Side-chain substitutions in a minibinder against UPF0178 protein IME96_06635

The target was UPF0178 protein IME96_06635 from a Pseudomonadota bacterium.

Target sequence: MESSEIGGDAKSQTEAAPRLFIDADGFPNIDLSLEIAKNNHIDVVLVGNYTQNLSRFEGRQGVEIMEVAEGSDAADFSIISAVKKGDMLLTGDIGLASVVLAAGVKVLDSRGNEYRAETIDYRLHKRHEGKKRRRGGGRTKGPRKLTSDDIEKFENKLNRLIDMASPSTSSG

Starting binder sequence: MRRRFSLSEVISESRAVRFLLRLFLRLAREYRRAKRSGSSSAEEIKREIESIYDFFFKYFPDDKQAKYFRFQYEAVRRE

Predicted starting complex, target first:
């Protein structure tokens, strides 16, 4: 007679607000990302371990800290199990990105490049490998620094991604 | 809700499946170690393994690795 399963599946209504997950391991623009999310009223889930100094964000409105074990795949697991369709993820890990894209999650890297199912594949991977190898003779220098153009692109793309996810609040 | 499947998307799913299987196998190794040492963390790791298994079969049920994934999961359950 009455539906007995309402409580089990009713956690997310059709209007569940999208969230921004941040894979904090090695992601450089955390403070900027939190500022953008705050300005757009998007809840953030910040995923990382104790070595990433996430405690400085504790108690901040709209920010949930998902602390995970160091030196394991715990962050990857936590993100995969927590995301739902419509969420957003910030990560530089192409493997993790490829997984959550299947769940309908939009994914951006620290340089403002959006991972897409049709290009995350061998084409994107091959272009990066081939060009880097040929140009550097098969060797790369140390970590590449983000330029101001990279940061500006990232900021612009993140704002657009959030705006598209929140149609009722597009006052920008 | 149906996603378009191009050659690129098939390869992307294969990359995702490889990532999930790698994660699963690492968790299975950690589970066996925790079980041998009597660690209370073994049950938490087992639940993590189950979550990855459920995710795989929710999104990639027809992948060619499905038989291998199921075989490995059954090995974990028997332990």
């Amino acid at each position: 007679m009455e539906s007995s399963e309402i409580g089990g599946d009713a956690k997310s209504q059709t209007e569940a607000a999208p969230r921004l997950f941040i894979d904090a391991d090695g992601f450089p623009n955390i403070d900027l990302s939190l500022e953008i999310a705050k300005n757009n009223h998007i809840d953030v889930v910040l995923v990382g371990n104790y070595t990433q100094n996430l405690s400085r964000f504790e108690g901040r409105q709209g920010v949930e800290i998902m602390e995970v074990a160091e030196g394991s795949d715990a962050a990857d697991f936590s993100i995969i199990s927590a995301v739902k369709k419509g969420d957003m993820l910030l990560t530089g890990d192409i493997g993790l990105a490829s997984v959550v894209l299947a769940a309908g999650v939009k994914v951006l890297d620290s340089r403002g490049n959006e991972y897409r199912a049709e290009t995350i594949d061998y084409r994107l991977h091959k272009r990066h490998e081939g060009k880097k190898r040929r140009r550097g003779g098969g060797r790369t220098k140390g970590p590449r620094k983000l330029t101001s153009d990279d940061i500006e692109k990232f900021e612009n793309k993140l704002n657009r991604l959030i705006d598209m996810a929140s149609p009722s609040t597009s006052s920008g | 809700m149906r996603r378009r499947f191009s050659l690129s998307e098939v390869i992307s799913e294969s990359r995702a499946v490889r990532f999930l299987l790698r994660l699963f196998l690492r968790l299975a190794r950690e589970y066996r170690r925790a079980k041998r040492s009597g660690s209370s963390s073994a049950e938490e790791i087992k639940r993590e393994i189950e979550s990855i298994y459920d995710f795989f079969f929710k999104y990639f049920p027809d992948d060619k690795q499905a038989k291998y994934f199921r075989f490995q999961y059954e090995a974990v359950r028997r332990e």

All structures and binding outcomes here are computed predictions, not measurements, and may be mistaken.

1. The first candidate, S8->G + R15->V + L27->Y, came out ahead of the starting binder in the prediction. In the binder's first helix, Y27 reached target F77, which L27 had not steadily touched, and binder L23 joined it there. V15 kept the contact with target S98 but lost I94, while G8 gave up a hydrogen bond to the target's E118 backbone. Better burial of the F77 ring may have outweighed these losses. All three substitutions were carried forward.

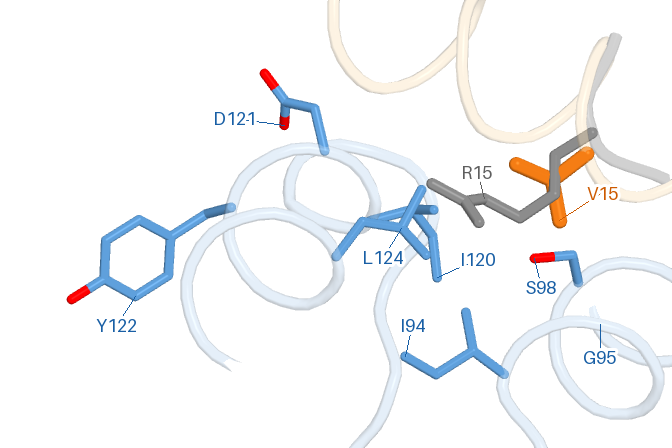
R15->V near target I94 and S98, with the old side chain in gray, the new one in orange and target residues in blue. The close-ups each come from a single predicted structure, whose polar contacts are dashed; a bond that most other predictions lack is treated as absent in the text.

2. E48->W + Y59->R was computed to be strongly unfavorable against the best design so far. In the binder's second helix, E48 had rested against target F77, and Y59 had covered A102 and A103. Arginine is plausibly a poor replacement for a ring lying on alanine methyl groups, but the candidate could not be placed confidently on the target, leaving the cause open.

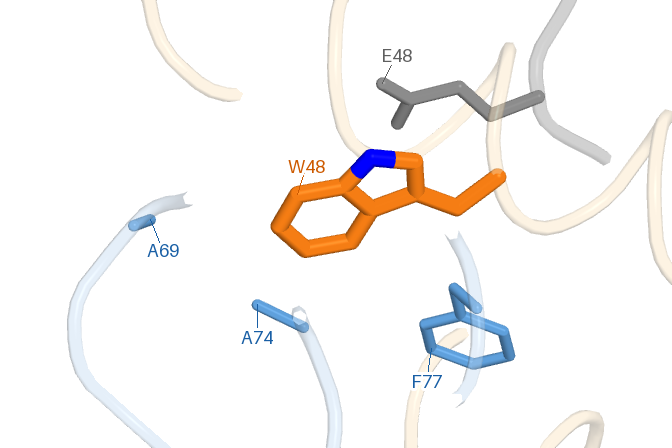
E48->W beside target A74 and F77.

3. With I11->A + V15->A + A16->Y, the binder came out far behind in the prediction. No reliable binding arrangement emerged. The alanines shortened side chains that had touched target D121 and S98, and tyrosine put a large ring where a methyl group had met S98 and V99. Lost contact and crowding were both possible causes.

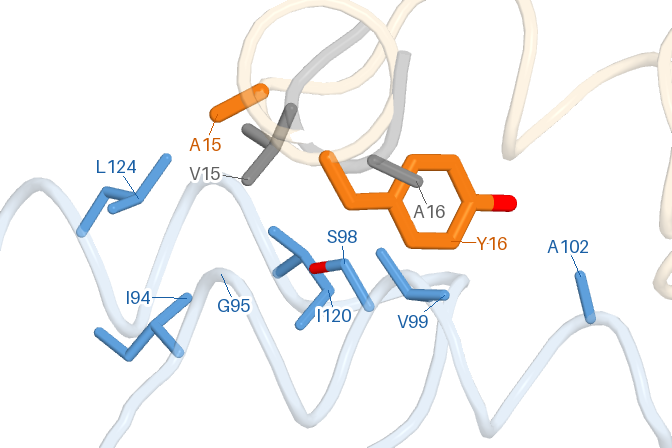
A16->Y and V15->A near target S98 and V99, with the variant laid onto the earlier design's pose.

4. E9->K + A16->K + F55->Y was also computed to be strongly unfavorable, and its placement was uncertain. K9 might have relieved the repulsion between binder E9 and target E118. However, K16 brought length and charge to the site beside target V99, and Y55 added a hydroxyl to a ring that had lain against the nonpolar I80, V99 and A103.

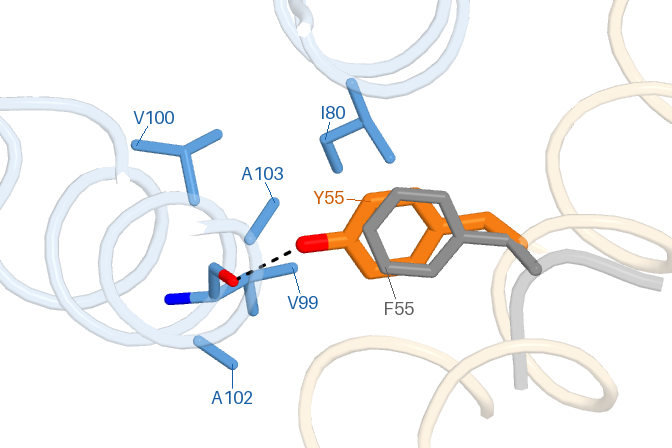
F55->Y among target I80, V99 and A103.

5. The candidate carrying L23->M + F55->R came out far behind in the prediction. Binder M23 stayed on target F77 and exchanged D73 for D76. R55 hydrogen-bonded to the backbone of target I80 and S81 but no longer covered V99 and A103. The new polar bonds probably did not make up for the lost hydrophobic contact, although M23 may have contributed.

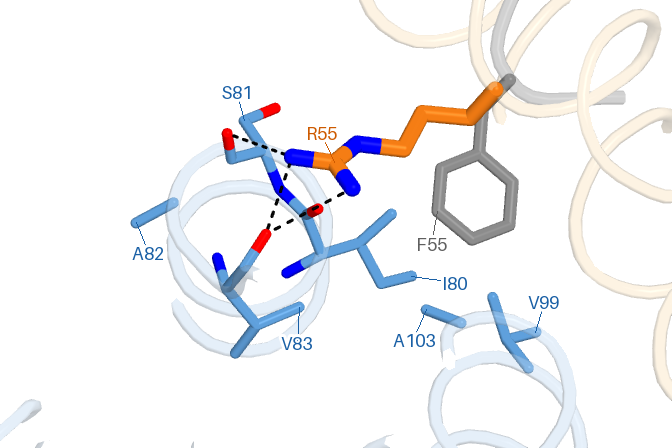
F55->R with target I80, S81, V99 and A103.

6. For E9->A + S12->K + L20->Q, the computed effect was strongly unfavorable. Binder E9 had contacted target A117 and E118, S12 had touched A117 and I120, and L20 had rested on V99. Placing a charge beside I120 or an amide beside V99 could have been costly, but there was no dependable model of the complex to show it.

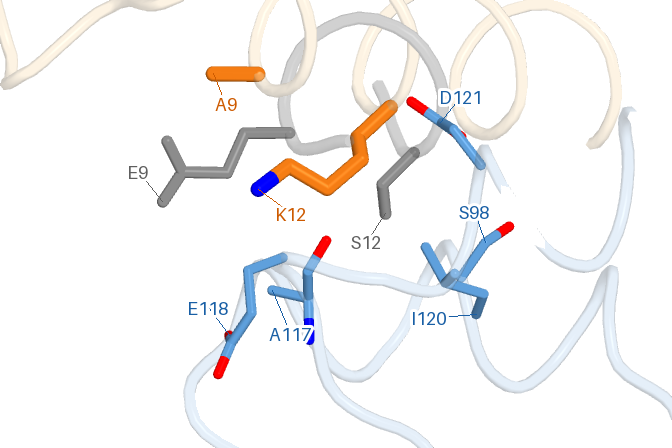
S12->K and E9->A near target A117, E118 and I120.

7. S12->Q + I49->T came out far ahead in the prediction. Binder Q12 retained the contacts with target A117 and I120 and extended to S98, hydrogen-bonding to its backbone. Binder R26 lost some contact with target D73 but kept their salt bridge. Position 49 made no lasting target contact in either form, so the glutamine's reach and neutral amide were the likelier explanation, though untested alone. This candidate became the best design so far.

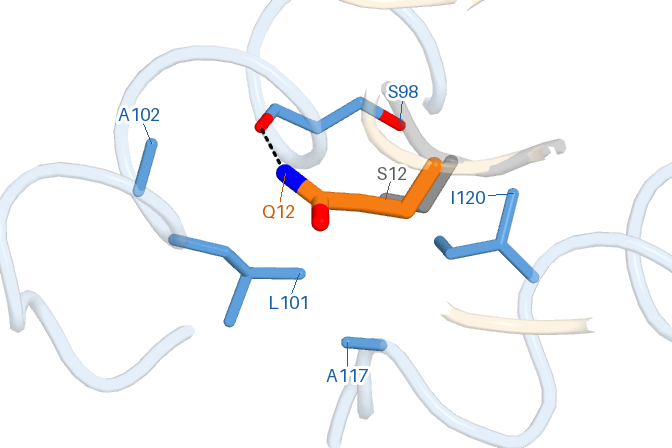
S12->Q with target S98, A117 and I120.

8. G8->Y + I11->F + Q12->W was computed to be unfavorable. Binder W12 spread onto target L101 and A102 but lost the hydrogen bond to S98. Y8 found no steady partner, F11 only grazed target D121, and binder E9 left A117. The added aromatic surface apparently did not replace the contacts given up.

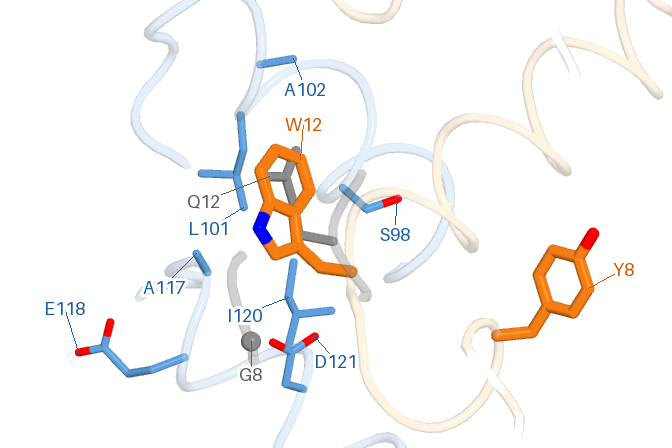
Q12->W and G8->Y near target S98, L101, A102 and E118.

9. The pair E9->I + R26->W came out far behind in the prediction. W26 could not maintain the salt bridge with target D73, and the binder shifted. I9 met target N113 and Y115 and formed backbone hydrogen bonds with E114 and R116, while binder Q12 lost S98 and I11 lost D121. The new contacts seemed to come at the expense of the established ones.

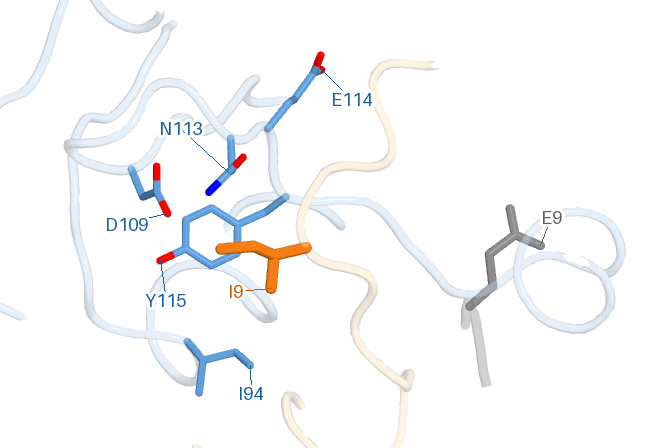
E9->I near target N113, E114 and Y115, with the old binder laid onto the new pose.

10. L20->I + L23->F + I52->L was computed to be strongly unfavorable, with no trustworthy placement on the target. The original side chains had met target V99, D73 and F77. All the replacements were hydrophobic too, which suggested that branching and size mattered in at least one of these positions.

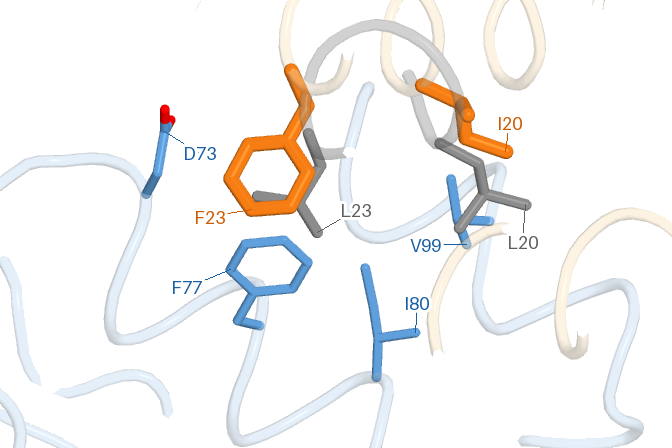
L23->F and L20->I near target D73, F77 and V99.

11. Introducing S6->R + A16->E + Y59->L left the candidate far behind in the prediction. Binder R6 had no stable target contact, L59 still touched target A102 and A103, and E16 still touched S98 and V99. Binder E9 lost A117, while V15 gained L124. These contacts did not clearly explain the large drop, but partly burying a carboxylate against V99 was a plausible cost.

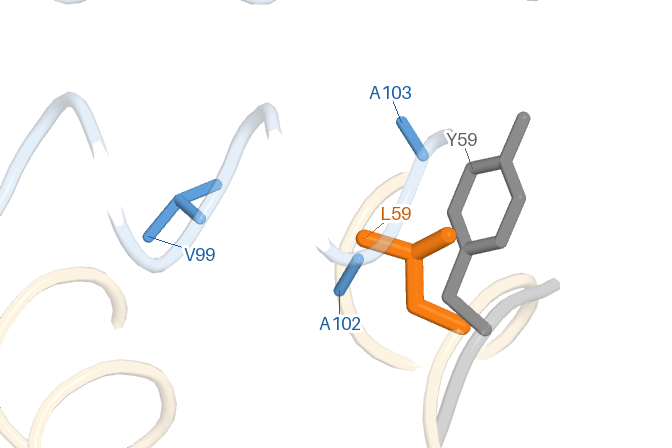
Y59->L beside target V99, A102 and A103.

12. The computed effect of Q12->R + F19->E was strongly unfavorable. Binder F19 had occupied a largely nonpolar site formed by target D76, I80, G95, L96 and V99, of which E19 retained only G95. R12 lost the S98 hydrogen bond, and the binder shifted despite a new salt bridge from its R22 to target D73. Replacing the ring with an acid near D76 was probably a major cost.

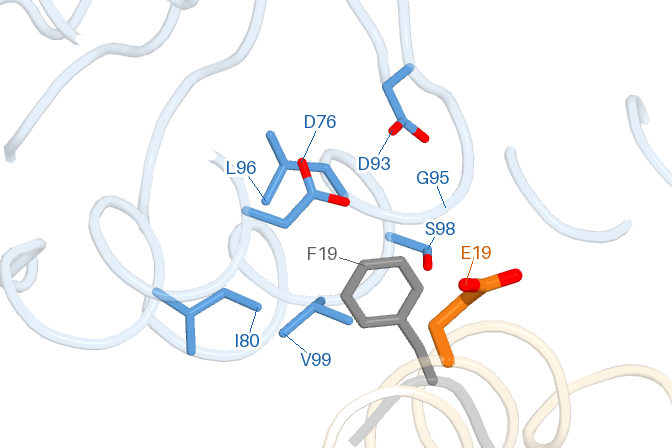
F19->E among target D76, I80, G95, L96 and V99.

13. A16->V + Y27->I + Y59->V came out far behind in the prediction, and no convincing complex was obtained. The substitutions removed the binder's rings from target F77 and from A102 and A103, and added bulk against S98 and V99. Each new residue was also beta-branched, a shape generally less suited to helices.

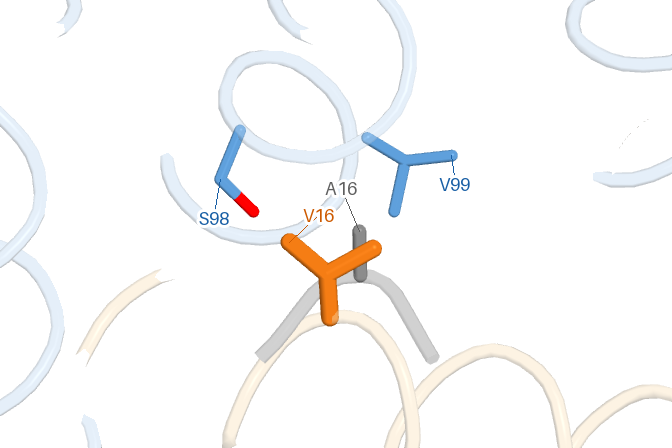
A16->V beside target S98 and V99.

14. F19->Y + R26->A + F55->I was computed to be unfavorable. Binder Y19 gained a hydrogen bond to target D76 but lost I80, whereas I55 kept I80 and lost V99 and A103. A26 gave up the salt bridge to target D73, which binder R22 took over. With that charge pairing replaced, thinner hydrophobic coverage was a reasonable explanation.

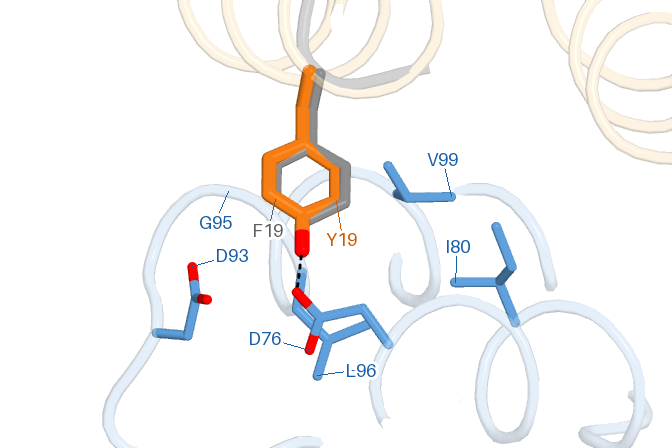
F19->Y with target D76, I80 and V99.

15. A candidate with E9->Y + I52->F came out far behind in the prediction. Binder Y9 hydrogen-bonded to target E118, F52 remained on F77, and R22 and Y27 gained polar contacts with D73. However, binder F19 lost target I80 and L23 lost F77. The larger ring at 52 may have disturbed its neighbors' fit, though the contacts only partly accounted for the decline.

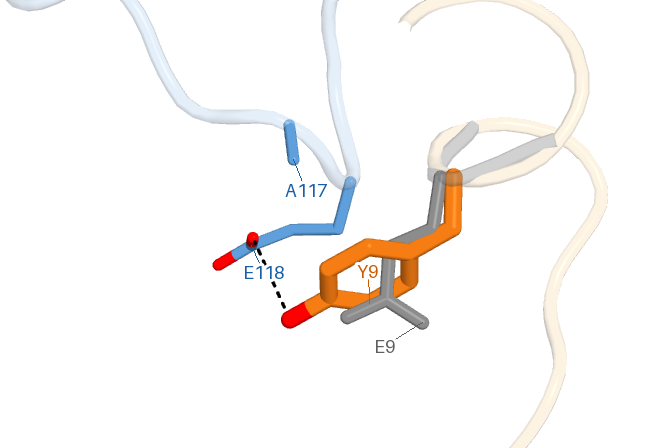
E9->Y beside target A117 and E118.

16. L20->I + L23->A + E48->N was computed to be strongly unfavorable. Binder I20 still met target V99, but A23 lost D73 while keeping F77, and N48 no longer reached F77. The shorter side chains probably left this part of the target less enclosed. A cost from I20, also present in candidate 10, could not be excluded.

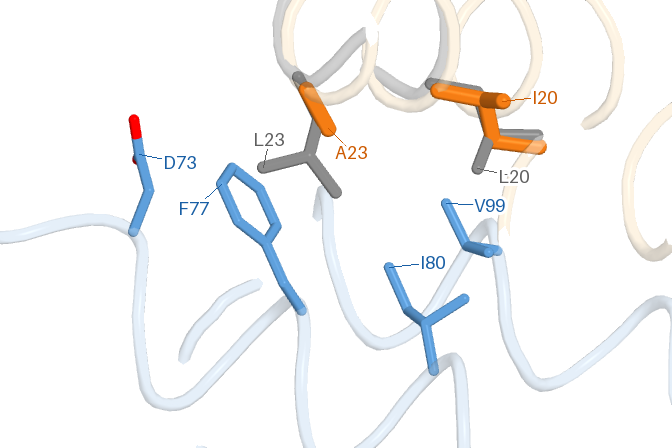
L23->A and L20->I near target D73, F77 and V99.

17. V10->A + S51->E + R70->K came out ahead in the prediction. Binder S51 had only brushed target F77, whereas the longer E51 lay against the ring and hydrogen-bonded to S81. Positions 10 and 70 had no steady target contact before or after, making E51 the probable, though not isolated, source of the gain. Binder E9 lost its backbone bond to target A117 and moved away from the like-charged E118. The candidate became the best design so far.

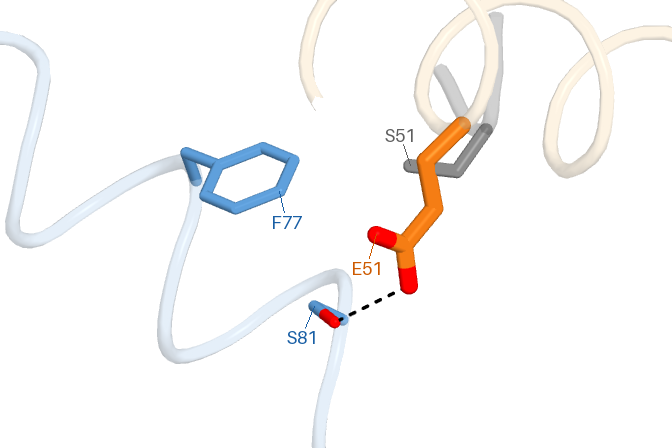
S51->E with target F77 and S81.

18. A16->G + S41->A + K58->E was computed to be unfavorable. Without its methyl group, binder position 16 only skimmed target S98 and V99, although L20 gained I80. Positions 41 and 58 made no steady contact with the target. Glycine may have left a small gap and made the helix more flexible.

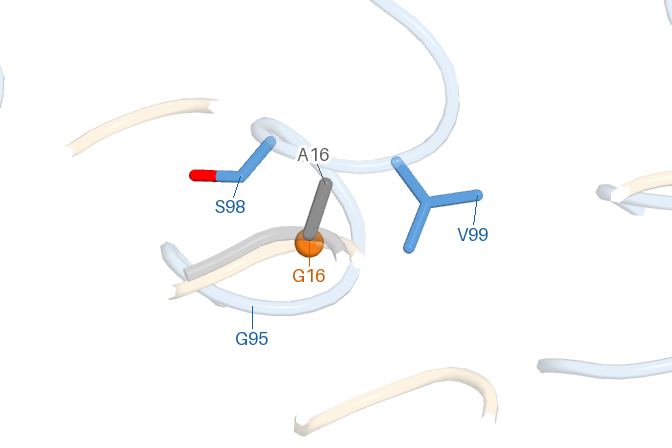
A16->G near target G95, S98 and V99.

Candidate 17 was the best design overall, far ahead of the start in the prediction and with a confidently modelled interface. It carried S8->G + V10->A + S12->Q + R15->V + L27->Y + I49->T + S51->E + R70->K.

Final binder sequence: MRRRFSLGEAIQESVAVRFLLRLFLRYAREYRRAKRSGSSSAEEIKRETEEIYDFFFKYFPDDKQAKYFKFQYEAVRRE

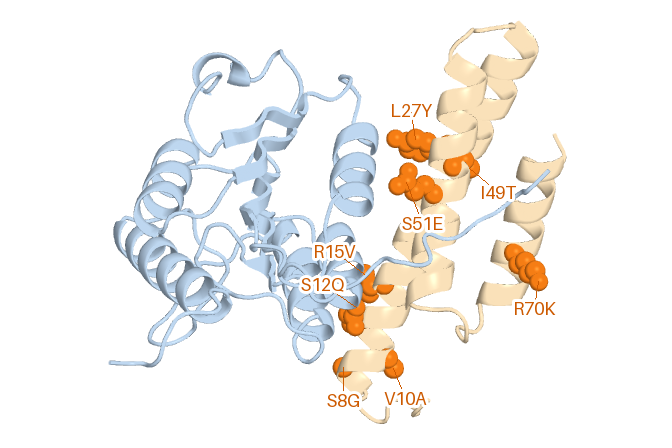
The final complex, with the target in pale blue, the binder in pale orange and side chains that differ from the start as orange spheres.

For this target, the predictions favored a hydrophobic center supplied by the binder's first two helices. F19 lay against target G95, L96 and V99, L20 met V99, F55 covered I80, V99 and A103, and Y59 and F60 lay over A102. Binder L23, Y27, E48, E51 and I52 surrounded target F77. Position 16 appeared to need alanine, since every candidate with a larger or smaller residue there fell behind.

Around this center, the predictions favored polar side chains long enough to reach a partner: binder Q12 to the target's S98 backbone, E51 to S81 and R26 to D73. Binder I11 and V15 added contact with target D121 and S98, while the backbone bond from binder E9 to target A117 appeared dispensable.

The predictions argued against charges at binder positions 12, 16, 19, 55 and 59, against reshaping the side chains at 20, 23 and 52, and against trading hydrophobic coverage for extra hydrogen bonds. Because every candidate combined substitutions, these position-by-position preferences remain inferences.